# Shaping a minibinder against a Holliday junction resolvase

The starting design is a 69-residue minibinder that lays its helices 1 and 3 against a bacterial Holliday junction resolvase.

Target: MKQIFTIQGELPDFNSIIAASKQHWAQYYTFKQQYTNLVWLCARAALKPFQQFPVDFSIHWYCKDKRKDKDNISAGKKFILDGLIAARIIPSDSWRHVGNFEDKFYIDRANPRIVVSMTSQLPTETEETMETQPISET

Starting design: QEEEAALNEKLSKKINKLMKRLDKILNKGGSSKKEILKEIDSLIPEFKEFGFKNYAIGAIKIFERIESQ

Modelled complex:
């Protein structure tokens, strides 16, 4: 299964996350919630829950300029995963549910955005014979 | 620095309140499709008023998705 969605604007980079984490716990929570909500909103508008896992990610970052280093920009994937979990598109960010990442970087001053392509593997014939897990686990 | 951080926190709290209202609209039972769309449409100007353009775009896309169902 292959799905794609776009997050309009930009997400916090690593330096912004570190700066926010030095604030009071409630202020840091508010900062995280803002960007998790943005991703949730964009995901809710475009996506449906995956049924097969893991999901591989191809993230195309369209940045307004070159002032931020690419590794700092890609730290924003934390909010992408948190927002997808909040929207129930994926159950968690564990190895079971999240596969590989690919990042590509572009400049688009007029329209900064993040394009997220997600691909899950098709079920094998052996998966068709697997019994369902009990839902009472905690 | 501190003035910018305080303003950013104030704006973050406002957007999170608007997002809570949107979440309630989308999850409350007993509402018709027409009522849900009307409530989302009333939120979109509030996102724009505070400069939350990307959130306004997202809310418009949710409106369009529900309208097309």
């Amino acid at each position: 299964m292959k799905q794609i969605f776009t997050i309009q604007g930009e997400l916090p980079d690593f330096n912004s996350i570190i700066a926010a984490s030095k604030q009071h716990w409630a202020q840091y929570y508010t900062f995280k919630q803002q960007y998790t909500n943005l991703v949730w909103l964009c995901a809710r508008a475009a996506l449906k829950p995956f049924q097969q896992f893991p999901v591989d990610f191809s993230i195309h970052w369209y940045c307004k300029d070159k002032r931020k280093d690419k590794d700092n920009i890609s730290a924003g994937k934390k909010f992408i995963l948190d927002g997808l979990i909040a929207a129930r598109i994926i159950p968690s960010d564990s190895w079971r549910h999240v596969g590989n990442f690919e990042d590509k970087f572009y400049i688009d001053r007029a329209n900064p955005r993040i394009v997220v392509s997600m691909t899950s593997q098709l079920p094998t014939e052996t998966e068709e014979t697997m019994e369902t897990q009990p839902i009472s686990e905690t | 620095q501190e003035e910018e951080a305080a303003l950013n926190e104030k704006l973050s709290k406002k957007i999170n309140k608007l997002m809570k209202r949107l979440d309630k609209i989308l999850n409350k039972g007993g509402s018709s499709k027409k009522e849900i769309l009307k409530e989302i449409d009333s939120l979109i100007p509030e996102f724009k008023e505070f400069g939350f353009k990307n959130y306004a775009i997202g809310a418009i896309k949710i409106f369009e998705r529900i309208e097309s169902q």

Binder helix 1 follows a target helix from Q27 to R44, offering polar E9, S12 and N16, then hydrophobic M19, L22 and L26. Binder helix 3 covers target L38 and L41 and reaches Q8 on a strand.

Every structure and outcome here is computed, with no experimental confirmation. Each step edits the baseline, the best design so far, and is compared with it.

## The edges of the interface

N54→L is predicted to be unfavorable for binding. On helix 3, leucine still touches target Q8 and L38 but cannot make asparagine's hydrogen bond to the Q8 backbone. Binder E9 and I15 also lose their contacts, although S12 and Y55 gain some, so the edit seems to change how the whole binder sits. N54 stays.

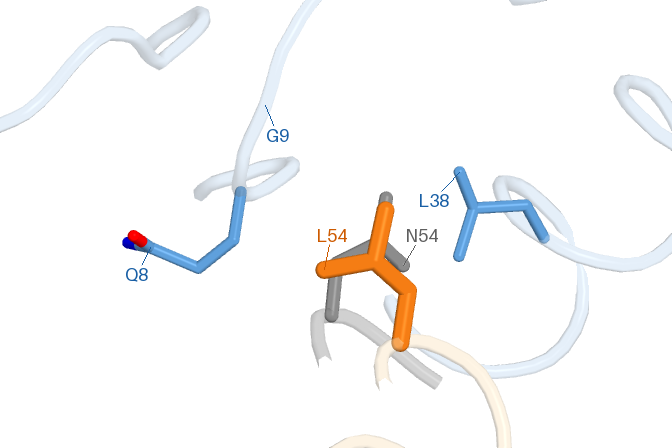
N54→L beside target Q8, G9 and L38, with the old side chain in gray, the new one in orange and target residues in blue. Each close-up shows one of several predicted models, with close polar atoms joined by dashes; the text follows the consensus of the predictions, so the two can differ.

The E9→H variant, set against the baseline, is a stronger predicted binder. On helix 1, glutamate forms a hydrogen bond with target Q27, while histidine gives up that bond and rests against both Q27 and T30. The flat ring probably covers this surface better. H9 joins the baseline.

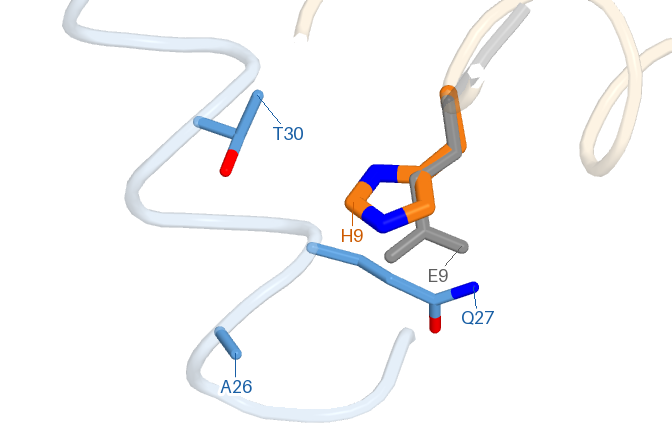
E9→H with target A26, Q27 and T30.

## Around target W40 and L41

Given L26→D + G58→I, the model would expect greatly diminished binding. It finds no reliable bound arrangement. Binder L26 lies against target W40 and R44, and G58 only grazes L41 and A45. A charge replacing a hydrophobic contact could be responsible, as could bulk in a narrow gap. Neither edit is kept.

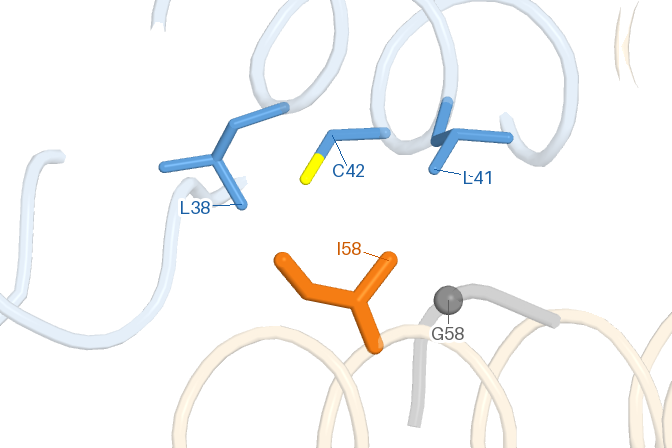
G58→I with target L38, L41 and C42.

G58→A appears unfavorable to predicted binding. The new methyl group meets target L41 and C42, and binder L22 also reaches L41. More contact does not help here, perhaps because glycine lets helix 3 approach more closely. G58 stays.

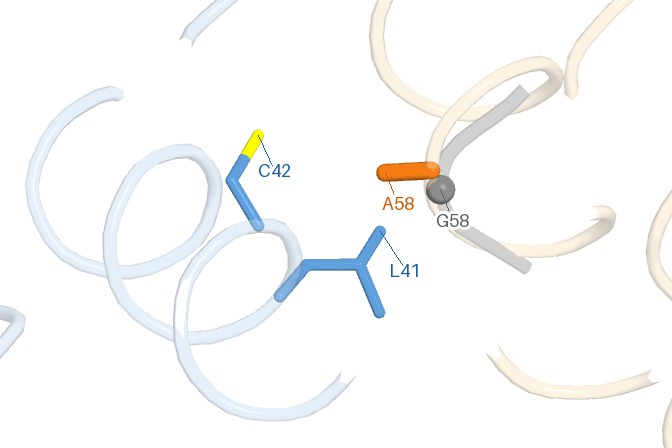
G58→A with target L41 and C42.

## Along helices 1 and 3

K10→A is predicted to be neutral for binding. Neither residue makes a lasting contact with the target from this helix 1 position, which probably explains the indifference. The baseline keeps K10.

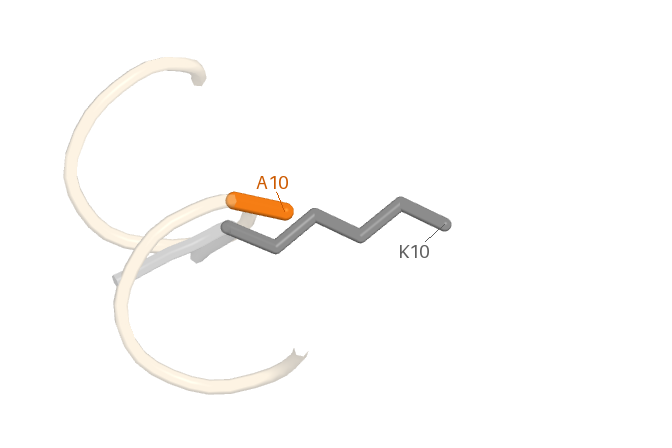
K10→A, with no target residue near enough to be drawn.

The L26→F + R65→Q variant is a far weaker predicted binder and cannot be placed with confidence. In the baseline, R65 on helix 3 bonds to the backbone of target R44 and L47 and lies over A45 and A46. Glutamine may be too short for this, or phenylalanine too large beside target W40. The effects cannot be separated, and both edits are dropped.

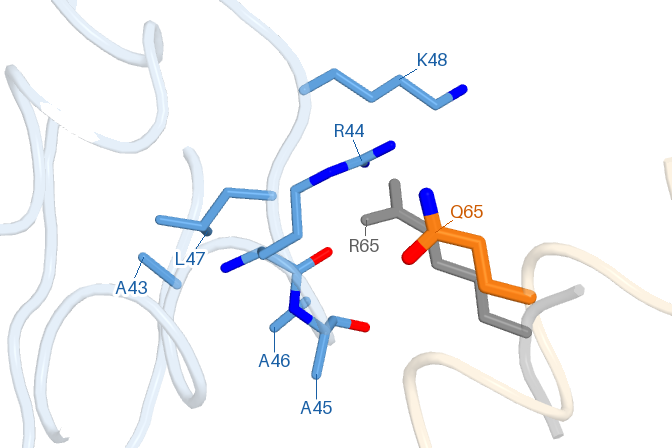
R65→Q with target R44, A45, A46 and L47.

Given D23→L, the model would expect essentially unaltered binding. Both side chains lean on target W40 from helix 1. Leucine might seem the natural partner for an aromatic ring, but it finds no additional contact. D23 stays.

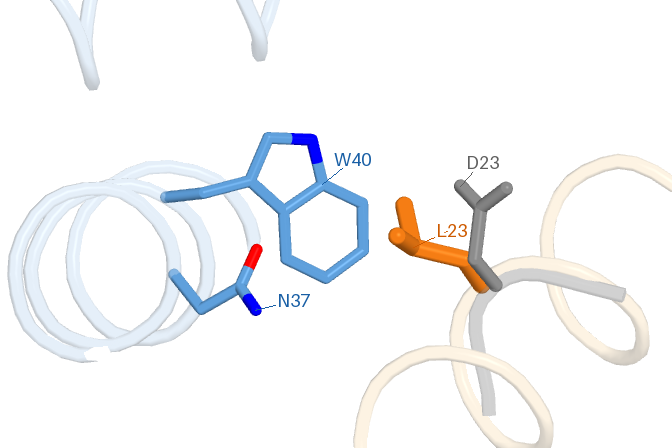
D23→L with target N37 and W40.

G58→V appears highly unfavorable to predicted binding. The light touch on target L41 and A45 gives way to a complex the model cannot settle. With alanine costly and branched valine much more so, this position seems to have no room for a side chain. G58 remains.

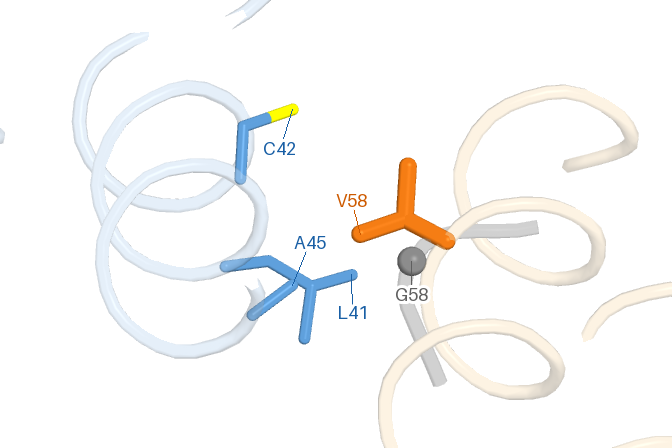
G58→V with target L41, C42 and A45.

I15→L is predicted to be strongly unfavorable for binding. Isoleucine on helix 1 presses against target Q34, whereas its isomer has no stable contact. Binder H9 also leaves T30, and the bonds from S12 to Q34 and from N16 to the T30 backbone disappear. Isoleucine's shape apparently helps align its neighbors, and it is retained.

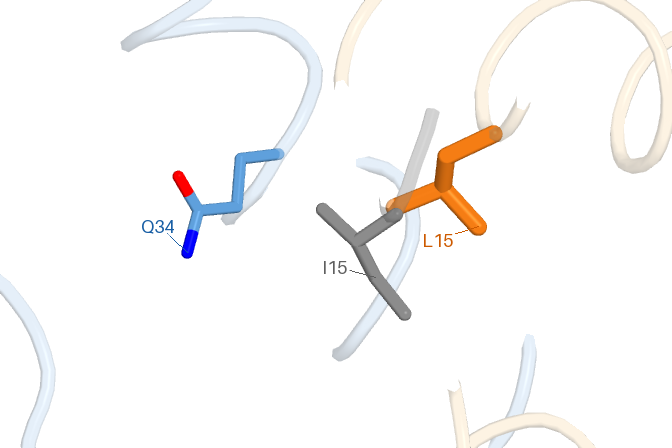
I15→L with target Q34.

## The start of helix 1 and the region around target Q34

The A5→F variant is a stronger predicted binder than the baseline. Alanine merely brushes target Q23, while phenylalanine settles against target Y35. An aromatic ring near the start of helix 1 plausibly extends the buried surface. F5 is carried forward.

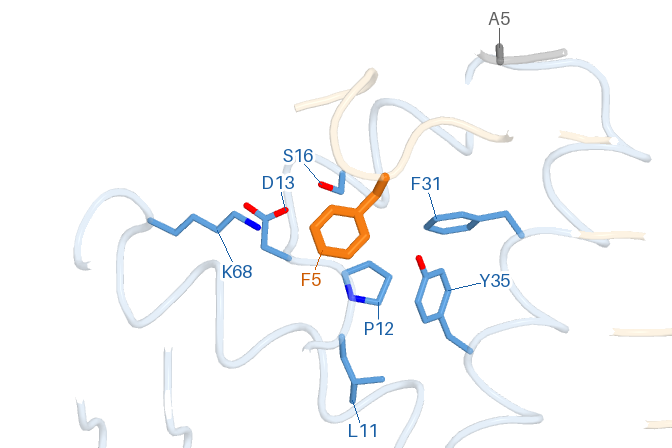
A5→F near target F31 and Y35, with the old binder laid onto the new pose.

Given Y55→S, the model would expect greatly diminished binding. Tyrosine on helix 3 bonds to the backbone of target Q34 and covers L38 and L41, which serine hardly reaches. Binder I15 and N16 lose contacts too. The ring probably fills a hydrophobic space that supports both helices, so Y55 stays.

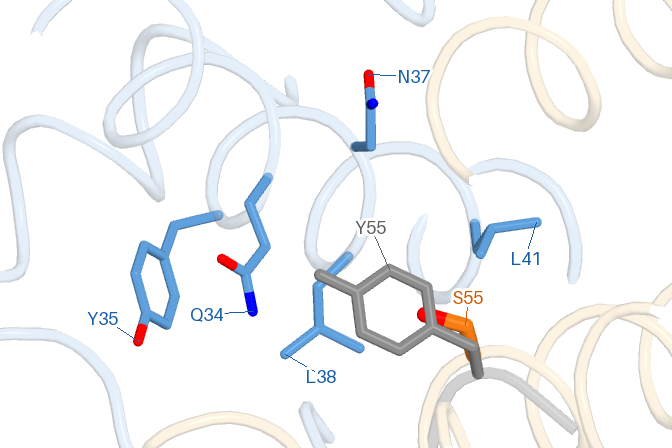
Y55→S with target Q34, N37, L38 and L41.

N16→Q + N54→L appears highly unfavorable to predicted binding. Binder N16 bonds to target N37 and the backbone of T30 and Q34, but the longer glutamine only skims Q33 and N37. Binder L54 touches L38 and loses Q8. The binder shifts, gaining a bond from its N27 to target R44 while losing contacts with Q27 and Q34. N54→L alone cost less on an earlier baseline, suggesting that glutamine adds to the damage. Neither is kept.

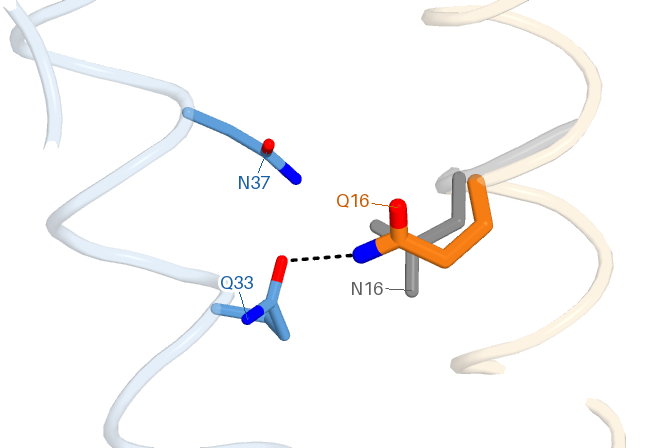
N16→Q with target Q33 and N37, the old binder laid onto the new pose.

S12→K is predicted to be strongly unfavorable for binding. Serine touches target T30 and bonds to Q34, while lysine only lies against Q34. Binder I15, N54 and I57 also lose contacts, as though the long side chain wedges the partners apart. S12 stays.

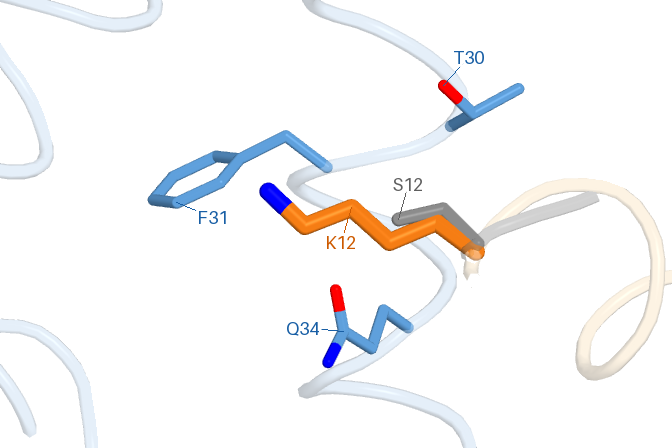
S12→K with target T30, F31 and Q34.

The F5→Y variant is a weaker predicted binder. The ring leaves target Y35 and only grazes A19, and binder N54 loses L38. The added hydroxyl may be awkward to bury, though the contacts do not establish this. F5 stays.

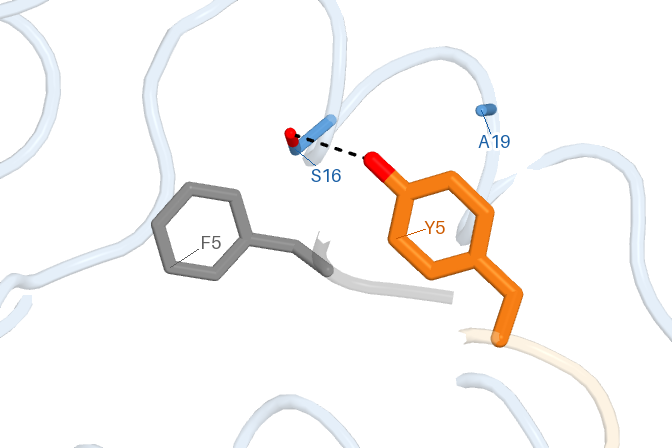
F5→Y near target S16 and A19, with the old binder laid onto the new pose.

## The face of helix 3

Given K61→R + I62→L, the model would expect improved binding. Lysine scarcely reaches target Q8 and A45, whereas arginine lies along Q8 and bonds to it and to the T6 backbone. Leucine keeps isoleucine's contacts with target L41, R44 and A45, while binder N54 loses its bond to the Q8 backbone. Arginine's hydrogen-bond donors suit a strand edge and offer a plausible explanation, but neither edit is tested alone. Both enter the baseline.

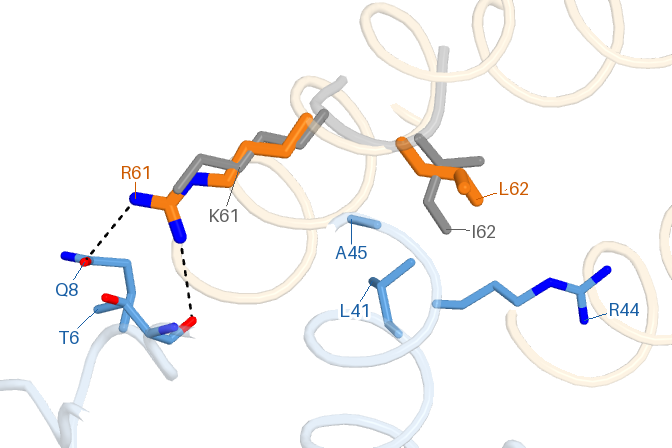
K61→R + I62→L with target T6, Q8, L41, R44 and A45.

E2→P + Y55→F appears inconsequential for predicted binding. Proline touches target A19, where glutamate had no regular partner. Phenylalanine loses the bond to the target Q34 backbone but contacts Q34, N37, L38 and L41. Taken with the serine result, this suggests that the ring matters more than its hydroxyl, unless proline masks a loss. The baseline is unchanged.

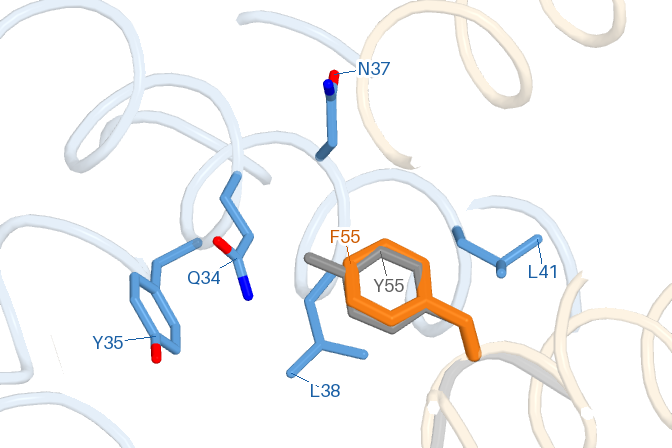
Y55→F with target Q34, N37, L38 and L41.

## Polar contacts across the interface

N16→Q + R65→H is predicted to be strongly unfavorable for binding. Glutamine again loses asparagine's bonds, only brushing target T30, Q33 and N37. Histidine touches target A45 but makes none of arginine's backbone bonds. Binder E4 gains a salt bridge to target K64 while approaching the like-charged E10. Either edit could account for the decline, and both are dropped.

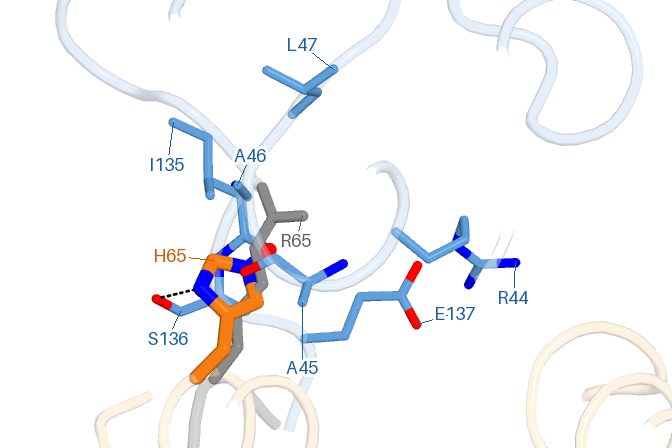
R65→H with target R44, A45, A46 and L47.

The S12→K variant, set against the baseline that now carries R61 and L62, is a far weaker predicted binder. Serine's bond to target Q34 again becomes a simple contact, binder I15 loses Q34, and R61 loses its bond to Q8. The repeated result supports a need for a small residue, and S12 stays.

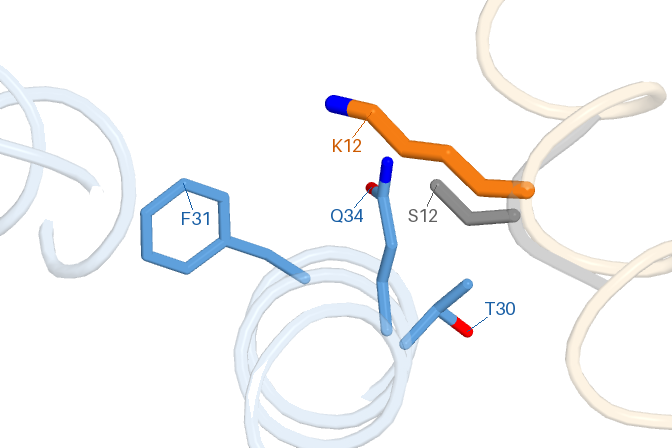
S12→K with target T30, F31 and Q34.

Given N54→L on this baseline, the model would expect diminished binding. Leucine keeps target Q8 and L38 and adds G9, but binder R61 loses its bond to Q8. Since N54 no longer bonds to the Q8 backbone, that bond alone cannot explain the preference for asparagine. Leucine may instead disturb nearby polar contacts. N54 stays.

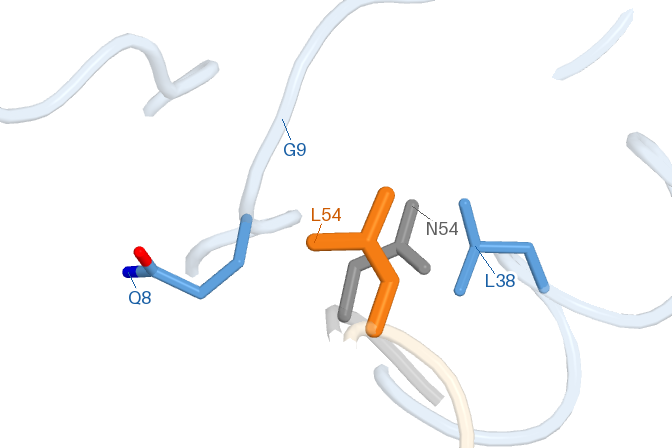
N54→L with target Q8, G9 and L38.

## What this target wants from a binder

The best design carries A5→F + E9→H + K61→R + I62→L. It is predicted to bind far better than the start, with a confidently modelled interface.

Final design: QEEEFALNHKLSKKINKLMKRLDKILNKGGSSKKEILKEIDSLIPEFKEFGFKNYAIGAIRLFERIESQ

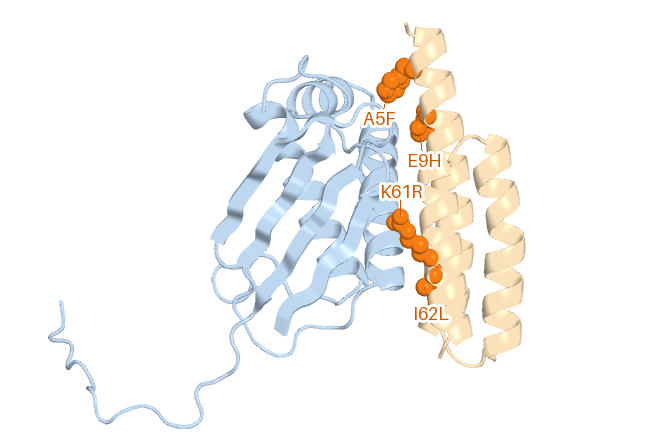
The whole final complex, with the target in pale blue, the binder in pale orange and side chains that differ from the start as orange spheres.

On binder helix 1, the predictions favor phenylalanine at 5 and histidine at 9, over target Q27 and T30. The placement of F5 is less certain, since it touches Q23 in the final complex and Y35 earlier. Around target Q34, they favor small, polar S12 and branched I15, along with N16, whose length appears suited to its hydrogen bonds. Binder M19, L22 and L26 provide hydrophobic cover around target W40, though none is varied alone.

On helix 3, the predictions favor asparagine at 54, an aromatic ring at 55 over target L38 and L41, and glycine at 58. They also favor the pair R61 and L62, facing the target's strand and helix respectively. Binder R65 bonds to the backbone at the end of that helix, although its own contribution is never isolated.

The predictions weigh against any side chain at 58, lysine at 12, leucine at 15 or 54, tyrosine at 5 and serine at 55, and against both combinations containing glutamine at 16. Positions 10 and 23 tolerate the substitutions tried. Added bulk seems useful mainly at the rim, while the center calls for closely matched shape and length.